Tuning a nanobody against a viral helix-turn-helix protein

A methionine at the very start of the target chain marked this binding site, offering both a greasy side chain and exposed backbone amid a cluster of helices. The target was a helix-turn-helix DNA binding domain protein from unclassified Casjensviridae, possibly just one domain of it, and the binder was a 126-residue nanobody. All structures and binding effects described here came from computer prediction, not from the bench.

Target sequence: MEYWVRHRVQNHSIRAIARSEGVQPSTIMRRIRHVERARIDPTFSTAVDAMILSTRQQMNLKHEATA

Starting nanobody: QVQLVESGGGLVQPGGSLRLSCAASGSFFSFLAHGWYRQAPGKQRELVAHIDSYGRTNYADSVKGRFTISRDNAKNTVYLQMNSLKPEDTAVYYCNEAFVGLTPGGRRLYVTYDSWGQGTQVTVSS

Structure prediction before any mutation:
Amino acid sequence: MEYWVRHRVQNHSIRAIARSEGVQPSTIMRRIRHVERARIDPTFSTAVDAMILSTRQQMNLKHEATA
Amino acid sequence: QVQLVESGGGLVQPGGSLRLSCAASGSFFSFLAHGWYRQAPGKQRELVAHIDSYGRTNYADSVKGRFTISRDNAKNTVYLQMNSLKPEDTAVYYCNEAFVGLTPGGRRLYVTYDSWGQGTQVTVSS
């Protein structure tokens, strides 16, 4: 789940994530794809959307505090 | 509706061992992070052990080397093996299930969708 959040919510590139984790980009891509496949289930997708909203609100609060 | 049921607590002598179990009823167990927390009387709840959706573990310094978190995705169950128990380990132990995210600075986020069990008492007394 963490790699998907870093890529889709925090706009980090797959290569940057792989570099920071010390793994191949294909490992990051596979784990992201695993989450994307699971989101076909509406219950799971709704839960993920709620997490995305909460995560983006935390990022926005940090950004405004530094502005 | 996700429910978490802890079991395996009890009374044990110092140096003894216990294994806690936490059974989850949800459908997305393998995508979630799990943790064991504890709360002693008059103290705040503290993280004991955490396992993320990739199987990476993290422990409080006070339990490192003595406690092991694990899980069985086929059984939707999280375990805490507690060895070399000390009186200061006496607390109510809680299981948690949650999504985990990271801040831009790389720190872990524990966001909404938290599920907690009822707790199980662990008492270490001579």

Residues are numbered sequentially along each chain, not by an antibody scheme. Every change was made in the nanobody's binding loops, CDR1 to CDR3, and each candidate was built on and compared with the baseline, the best design up to that point.

1. The first candidate carried Phe31→Asp + Leu102→Tyr. In CDR1, Phe31 had rested against the target's Met1, His34, Val35, Ala38 and Phe44, while Leu102 in CDR3 lay on target Arg6 and hydrogen-bonded through its backbone to Gln10. With both changes, predicted affinity fell, and the pair was dropped. No reliable pose emerged. Putting a charge into a largely hydrophobic patch was probably costly, though either change could have contributed.

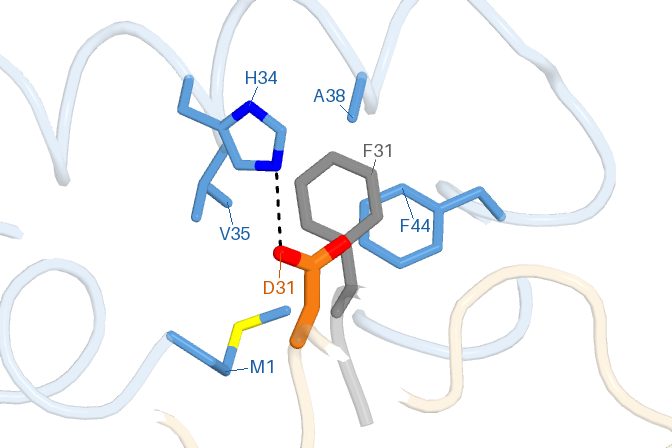
Phe31→Asp beside target Met1, His34, Val35, Ala38 and Phe44, with the old side chain gray, the new one orange and target residues blue. Each close-up shows one of several predicted models, with close polar atoms joined by dashes; a bond that most other predictions lack is treated as absent in the text.

2. Gly101→Tyr put a side chain at a CDR3 position that had made no consistent contact. The computed binding call was an improvement, and this became the baseline. The ring settled against the target's Val5, Gln10, Thr55 and Met59. The pose shifted too, bringing binder Phe99 onto target Ile52 and taking binder Phe28 off target Thr43. Covering an unused, partly greasy surface likely explained the gain.

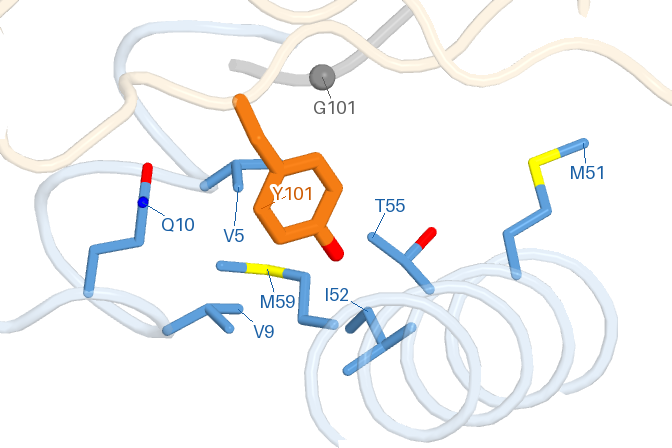
Gly101→Tyr with target Val5, Gln10, Thr55 and Met59.

3. Phe31→Val shrank the side chain that sat among the target's Met1, His34, Val35, Ala38 and Phe44. Modelled binding worsened sharply, so phenylalanine stayed. The nanobody could not be placed with confidence. Valine is hydrophobic too, which suggested that this patch needed reach or a broad ring as well as greasiness.

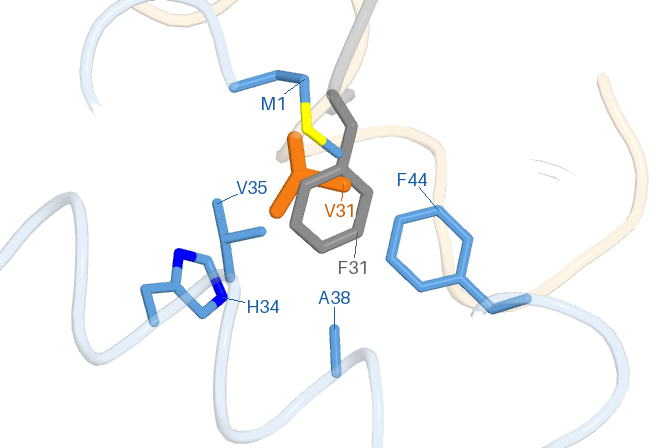
Phe31→Val with target Met1, His34, Val35, Ala38 and Phe44.

4. Val100→Lys replaced a CDR3 residue that leaned on the target's Glu2. The predicted verdict was much worse, and the baseline stood. Lysine might have paired with that glutamate, but no trustworthy pose was found, leaving no contacts to explain the loss. The position may simply suit a compact side chain.

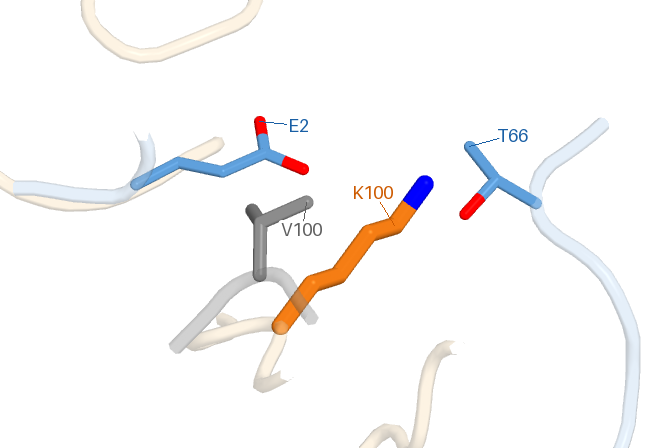
Val100→Lys with target Glu2 and Thr66.

5. Next came Tyr54→Lys + Tyr113→Val. Tyr54 in CDR2 had hydrogen-bonded to the backbone of target Met1, Glu2 and Tyr3 and pressed against Glu2, Tyr3 and Arg31; Tyr113 in CDR3 lay on target Met51. Predicted affinity held about steady, and neither change was kept. Lys54 bonded to target Tyr3 but sat near the like-charged Arg31, while Val113 still reached Met51. Binder Arg56 lost its salt bridge to target Glu21. New CDR3 contacts with target Val5, Thr55 and Met59 may have offset the CDR2 losses.

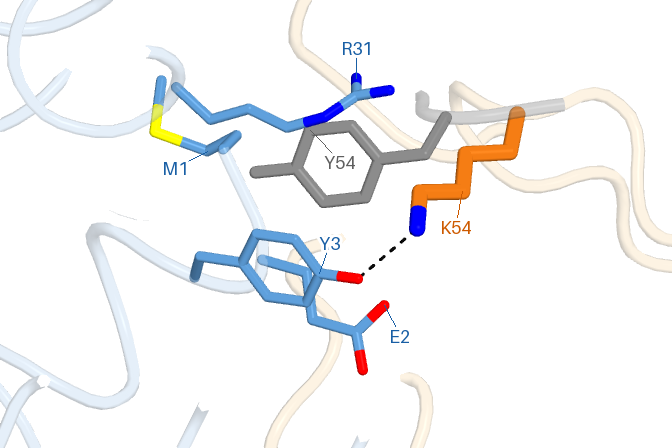
Tyr54→Lys with target Met1, Glu2, Tyr3 and Arg31.

6. Phe99→Tyr added a hydroxyl to a CDR3 ring nestled against the target's Met1, Met51 and Ile52. Binding was computed to be weaker than the baseline's, and the change was discarded. Tyr99 kept Met51 and hydrogen-bonded to target Thr55, but left Met1 and Ile52, while binder Tyr101 came off target Val5. The new polar bonds apparently did not repay the lost hydrophobic packing.

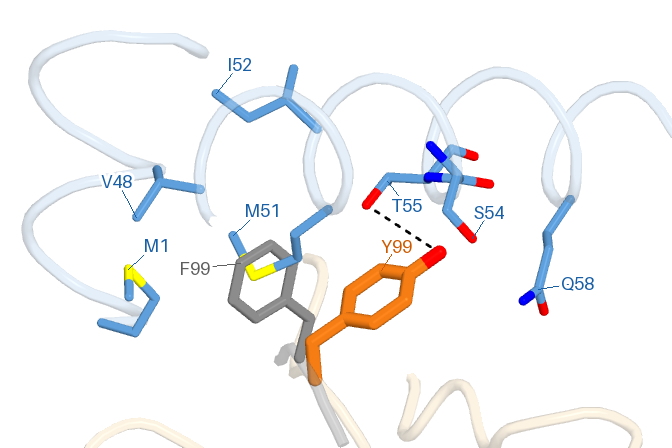
Phe99→Tyr with target Met1, Met51, Ile52 and Thr55.

7. Leu32→Trp + Leu109→Phe enlarged two side chains. Leu32 in CDR1 had touched the target's Met51, and Leu109 in CDR3 had only grazed its Lys62. Predicted binding improved, making this the baseline. Trp32 spread across target Met1, Phe44, Ala47, Val48 and Met51, and Phe109 met Gln58, Met59 and Lys62. Both rings plausibly buried more nonpolar surface, but their shares of the gain could not be separated.

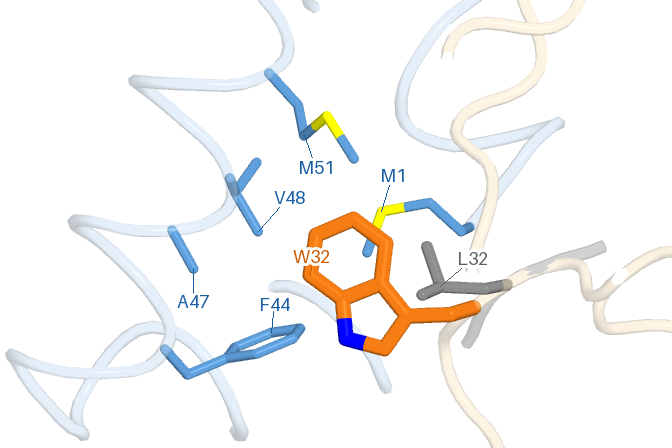
Leu32→Trp with target Met1, Phe44, Ala47, Val48 and Met51.

8. In Ser53→Pro + Leu102→Phe, the CDR2 serine had hydrogen-bonded to the backbone of target Met1, and the leucine had contacted target Arg6 and Gln10. The modelled verdict was worse, so both reverted. Pro53 merely brushed Met1, while Phe102 kept the leucine's contacts and added target Glu2. Proline cannot donate a hydrogen bond, making it the likelier culprit, although it was not tested alone.

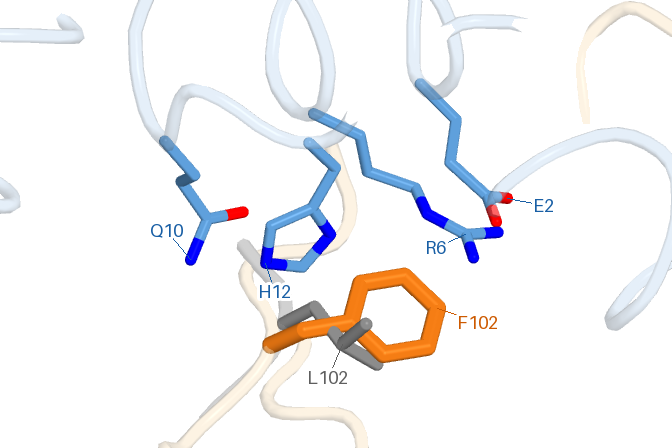
Leu102→Phe with target Glu2, Arg6, Gln10 and His12.

9. Phe31→Ile replaced the ring that now contacted the target's His34, Val35, Ala38 and Phe44. With isoleucine, expected affinity dropped, and the baseline was unchanged. Ile31 held His34 and Phe44 and reached target Met1, but lost Val35 and Ala38. Like valine, this branched side chain seemed unable to span the patch.

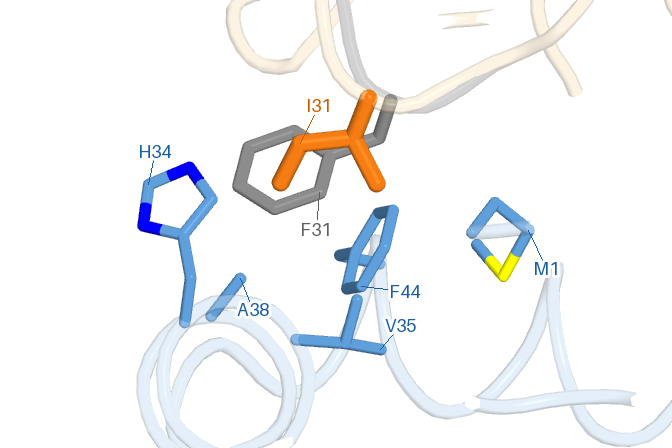
Phe31→Ile with target Met1, His34, Val35, Ala38 and Phe44.

10. Phe31→Tyr + Ser53→Tyr altered the same ring, against target His34, Val35, Ala38 and Phe44, along with the serine bonded to target Met1. The predicted call was weaker binding, and the pair was set aside. Tyr31 covered the whole patch and hydrogen-bonded to His34. Tyr53 lay on target Met1 and Glu2, but the serine's bond vanished, as did binder Tyr54's bonds to their backbone. Crowding at the start of the target chain may have been responsible, though the hydroxyl at 31 could not be cleared.

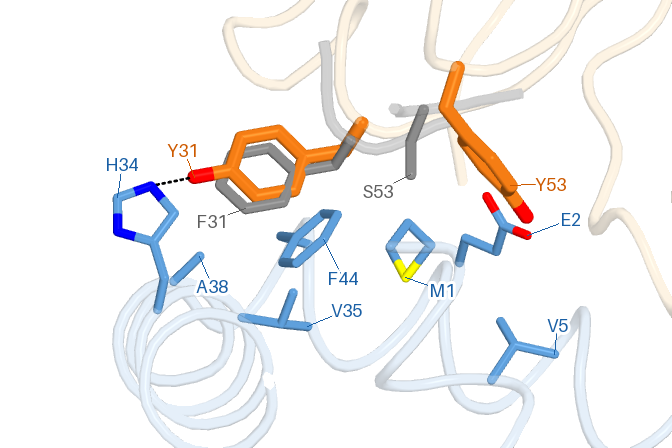
Phe31→Tyr + Ser53→Tyr with target Met1, Glu2, His34 and Phe44.

11. Phe31→Val + Asp52→His combined a smaller residue at the target's His34, Val35, Ala38 and Phe44 with removal of a CDR2 acid close to its like-charged Glu2. Computed binding worsened greatly, and the candidate was dropped. Val31 retained only Phe44, His52 hardly met Glu2, and binder Tyr54 lost its backbone bonds to target Glu2 and Tyr3. Valine had already fared badly alone, so the histidine's part remained unclear.

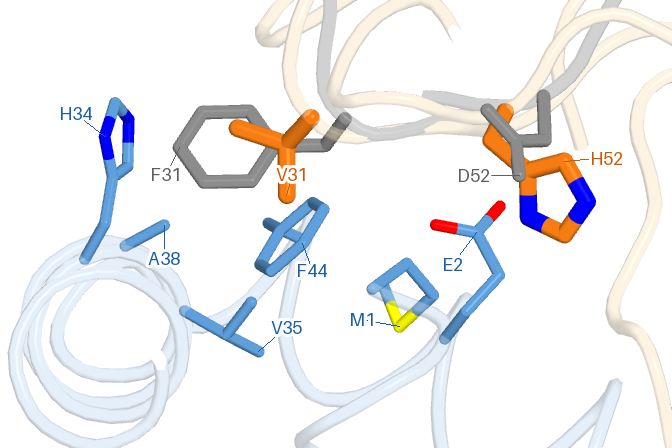
Phe31→Val + Asp52→His with target Glu2, His34, Val35, Ala38 and Phe44.

12. Phe99→Leu + Thr112→Gly trimmed two CDR3 residues. Phe99 had contacted the target's Met1, Val5, Met51 and Ile52, whereas Thr112 only skimmed Met51. The predicted verdict was better, and the pair entered the baseline. Leu99 kept Met51 and Ile52, and the Gly112 backbone hydrogen-bonded to target Gln58. Leucine may have preserved the essential packing while glycine let the loop settle against the helix, but neither was tried separately.

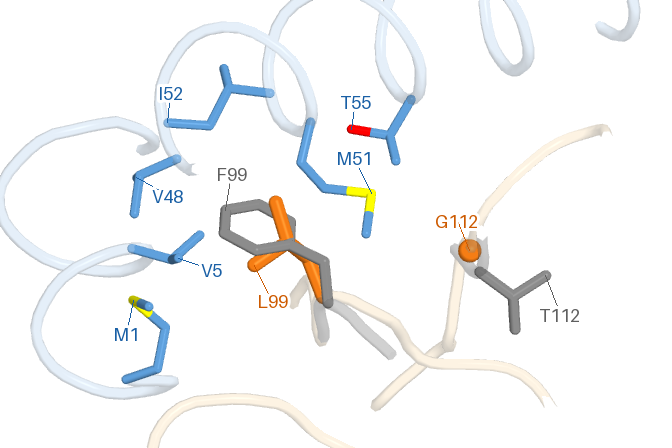
Phe99→Leu + Thr112→Gly with target Val5, Met51, Ile52 and Thr55.

13. Tyr101→Thr removed the ring that lay on the target's Val5, Gln10, Thr55 and Met59 and by now also hydrogen-bonded to Thr55. Modelled affinity declined, so tyrosine remained. Thr101 made only glancing contact with Val5 and Thr55. It was probably too small to cover this surface.

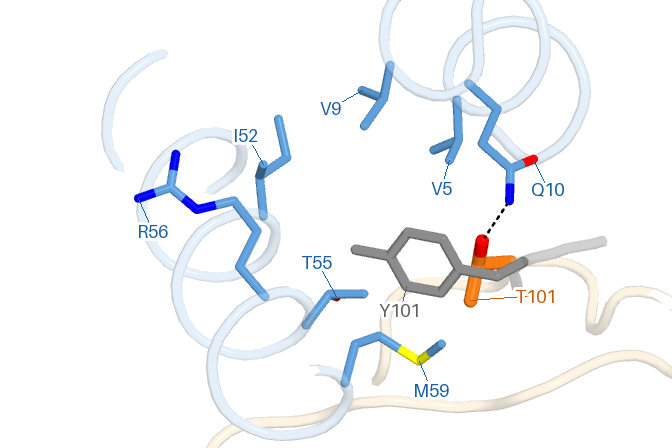
Tyr101→Thr with target Val5, Gln10, Thr55 and Met59.

14. Tyr101→Arg offered a long, charged side chain to the same target residues, Val5, Gln10, Thr55 and Met59. The computed call was weaker binding, and the baseline stood. Arg101 found no lasting contact, and binder Phe109 slipped off target Met59. Length alone seemed of little use on an uncharged patch with no acid to pair with.

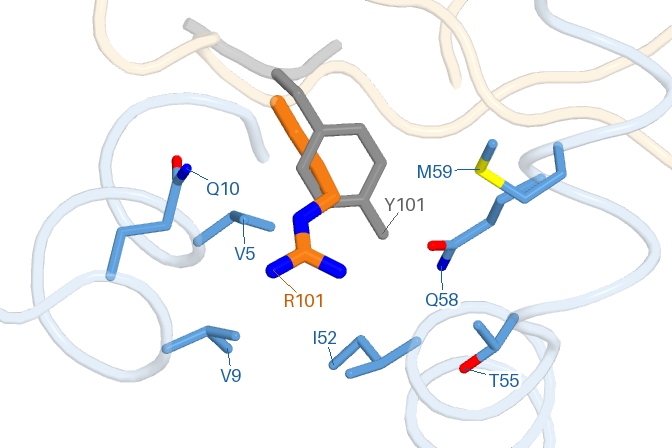
Tyr101→Arg with target Val5, Gln10, Thr55 and Met59.

15. Ala98→Gly deleted a CDR3 methyl group that scarcely touched the target's Met51. Predicted binding improved, and the change was carried forward. Gly98 was just as peripheral, but binder Arg56 gained a hydrogen bond to target Tyr3, Leu99 reached target Val5 and Tyr113 reached target Ser54. Binder Phe28 and Val100 lost some packing. Any benefit was presumably indirect, perhaps through a freer loop backbone.

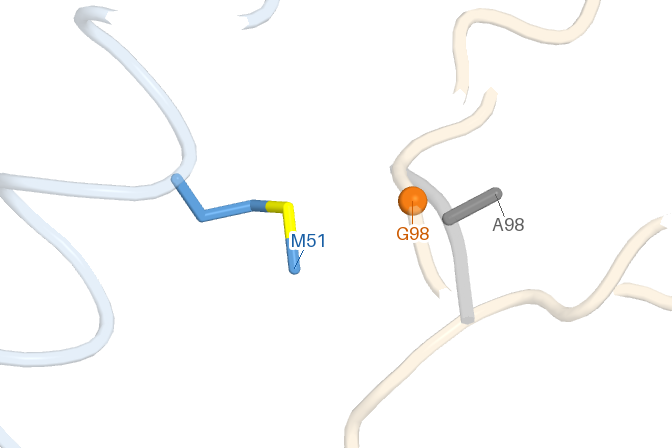
Ala98→Gly with target Met51.

16. Asp52→Arg reversed the charge of the residue pressed against the target's Glu2. The modelled verdict was worse, and aspartate stayed. Arg52 did form salt bridges with target Glu2 and Glu21. However, binder Tyr54 lost its backbone bonds to target Glu2 and Tyr3, as it had in the histidine candidate, and binder Arg56 lost its bond to Tyr3. That network appeared to matter more than matching charges.

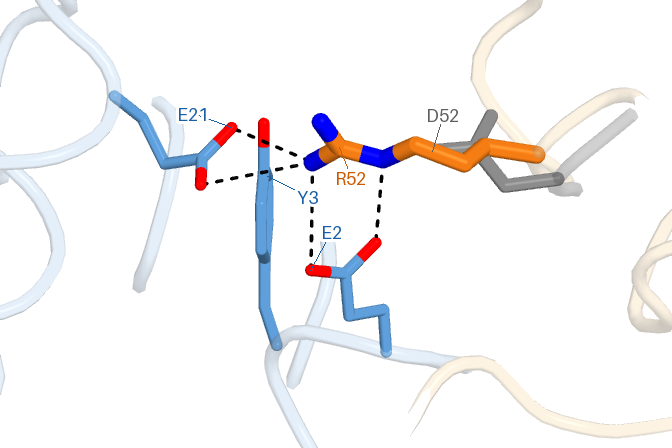
Asp52→Arg with target Glu2, Tyr3 and Glu21.

17. Val100→Tyr enlarged a residue that now only brushed the target's Glu2 and Val5. With tyrosine there, predicted affinity fell, and it was not adopted. The ring lay against Glu2 and binder Phe28 regained some packing, but binder Trp32, Arg56 and Leu99 lost contact with target Met1, Tyr3 and Ile52, respectively. Together with the lysine result, this suggested that large side chains here unsettled the surrounding interface.

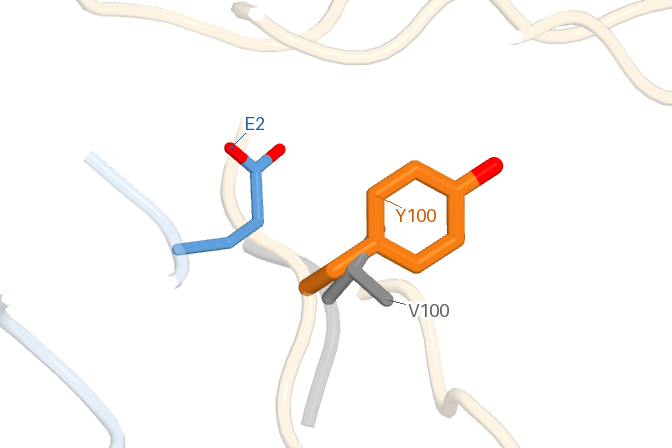
Val100→Tyr with target Glu2.

18. Tyr101→Leu tried an aliphatic side chain in place of the ring on target Val5, Gln10, Thr55 and Met59. The computed call was weaker binding, and tyrosine was retained. Leu101 only grazed those residues, while binder Leu99 left target Ile52 and binder Val111 left target Met59. Hydrophobicity without a close fit was apparently not enough.

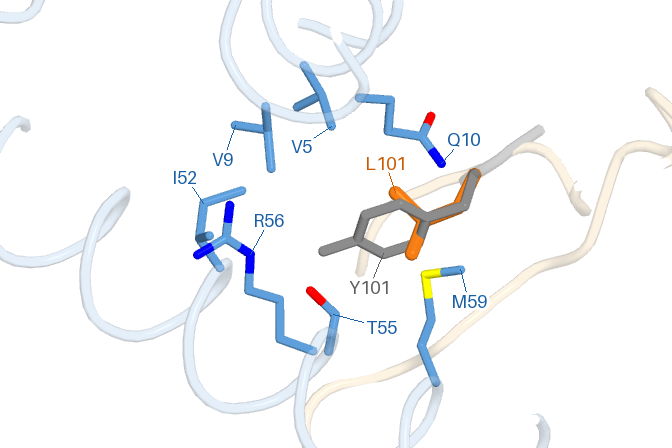
Tyr101→Leu with target Val5, Gln10, Thr55 and Met59.

19. Tyr101→Ile set a differently branched side chain against the same patch of target Val5, Gln10, Thr55 and Met59. Predicted binding held roughly level, so the baseline stayed. Ile101 sat firmly on Thr55 and Met59, without the tyrosine's hydrogen bond or its other contacts. Close packing on those two residues, which threonine, arginine and leucine all lacked, may be what this position chiefly needed.

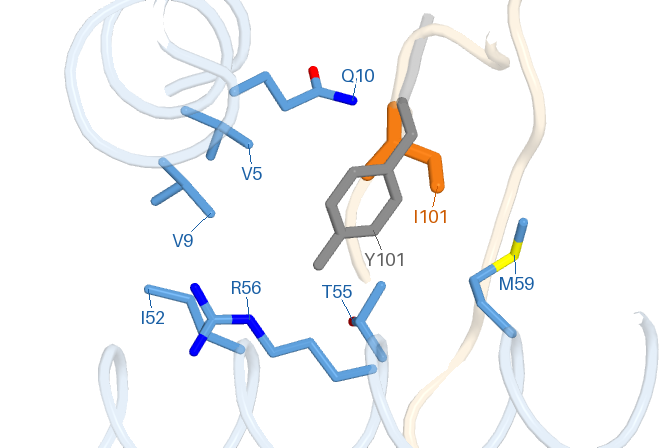
Tyr101→Ile with target Val5, Gln10, Thr55 and Met59.

The best design overall was candidate 15, carrying Leu32→Trp + Ala98→Gly + Phe99→Leu + Gly101→Tyr + Leu109→Phe + Thr112→Gly. It was predicted to bind far better than the starting nanobody, with a confidently modelled interface.

Final nanobody: QVQLVESGGGLVQPGGSLRLSCAASGSFFSFWAHGWYRQAPGKQRELVAHIDSYGRTNYADSVKGRFTISRDNAKNTVYLQMNSLKPEDTAVYYCNEGLVYLTPGGRRFYVGYDSWGQGTQVTVSS

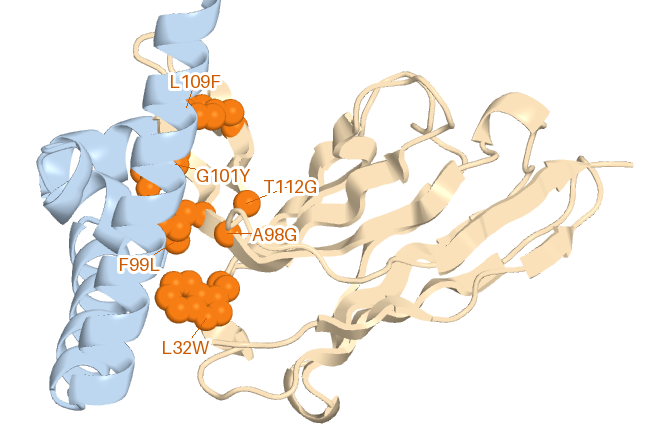
The whole final complex, with the target pale blue, the binder pale orange and side chains that differ from the start as orange spheres.

For this target, the predictions favored well-fitted hydrophobic coverage of the helices. Binder position 31 did best as phenylalanine against target His34, Val35, Ala38 and Phe44. Position 101 wanted close packing on target Thr55 and Met59, from tyrosine or, about equally, isoleucine. Tryptophan at 32, leucine at 99 and phenylalanine at 109 covered the surface from target Phe44 through Met51 to Met59, though each arrived as part of a pair. Glycine was favored at 98 and, alongside Leu99, at 112.

At the start of the target chain, the predictions favored keeping binder Asp52, Ser53 and Tyr54, the last two hydrogen-bonding to exposed backbone, although a candidate with lysine at 54 held level. They argued against smaller or charged residues at 31, tyrosine at 99, large side chains at 100, and threonine, arginine or leucine at 101. Above all, they discouraged adding a salt bridge or hydrogen bond at the expense of existing packing and backbone bonds.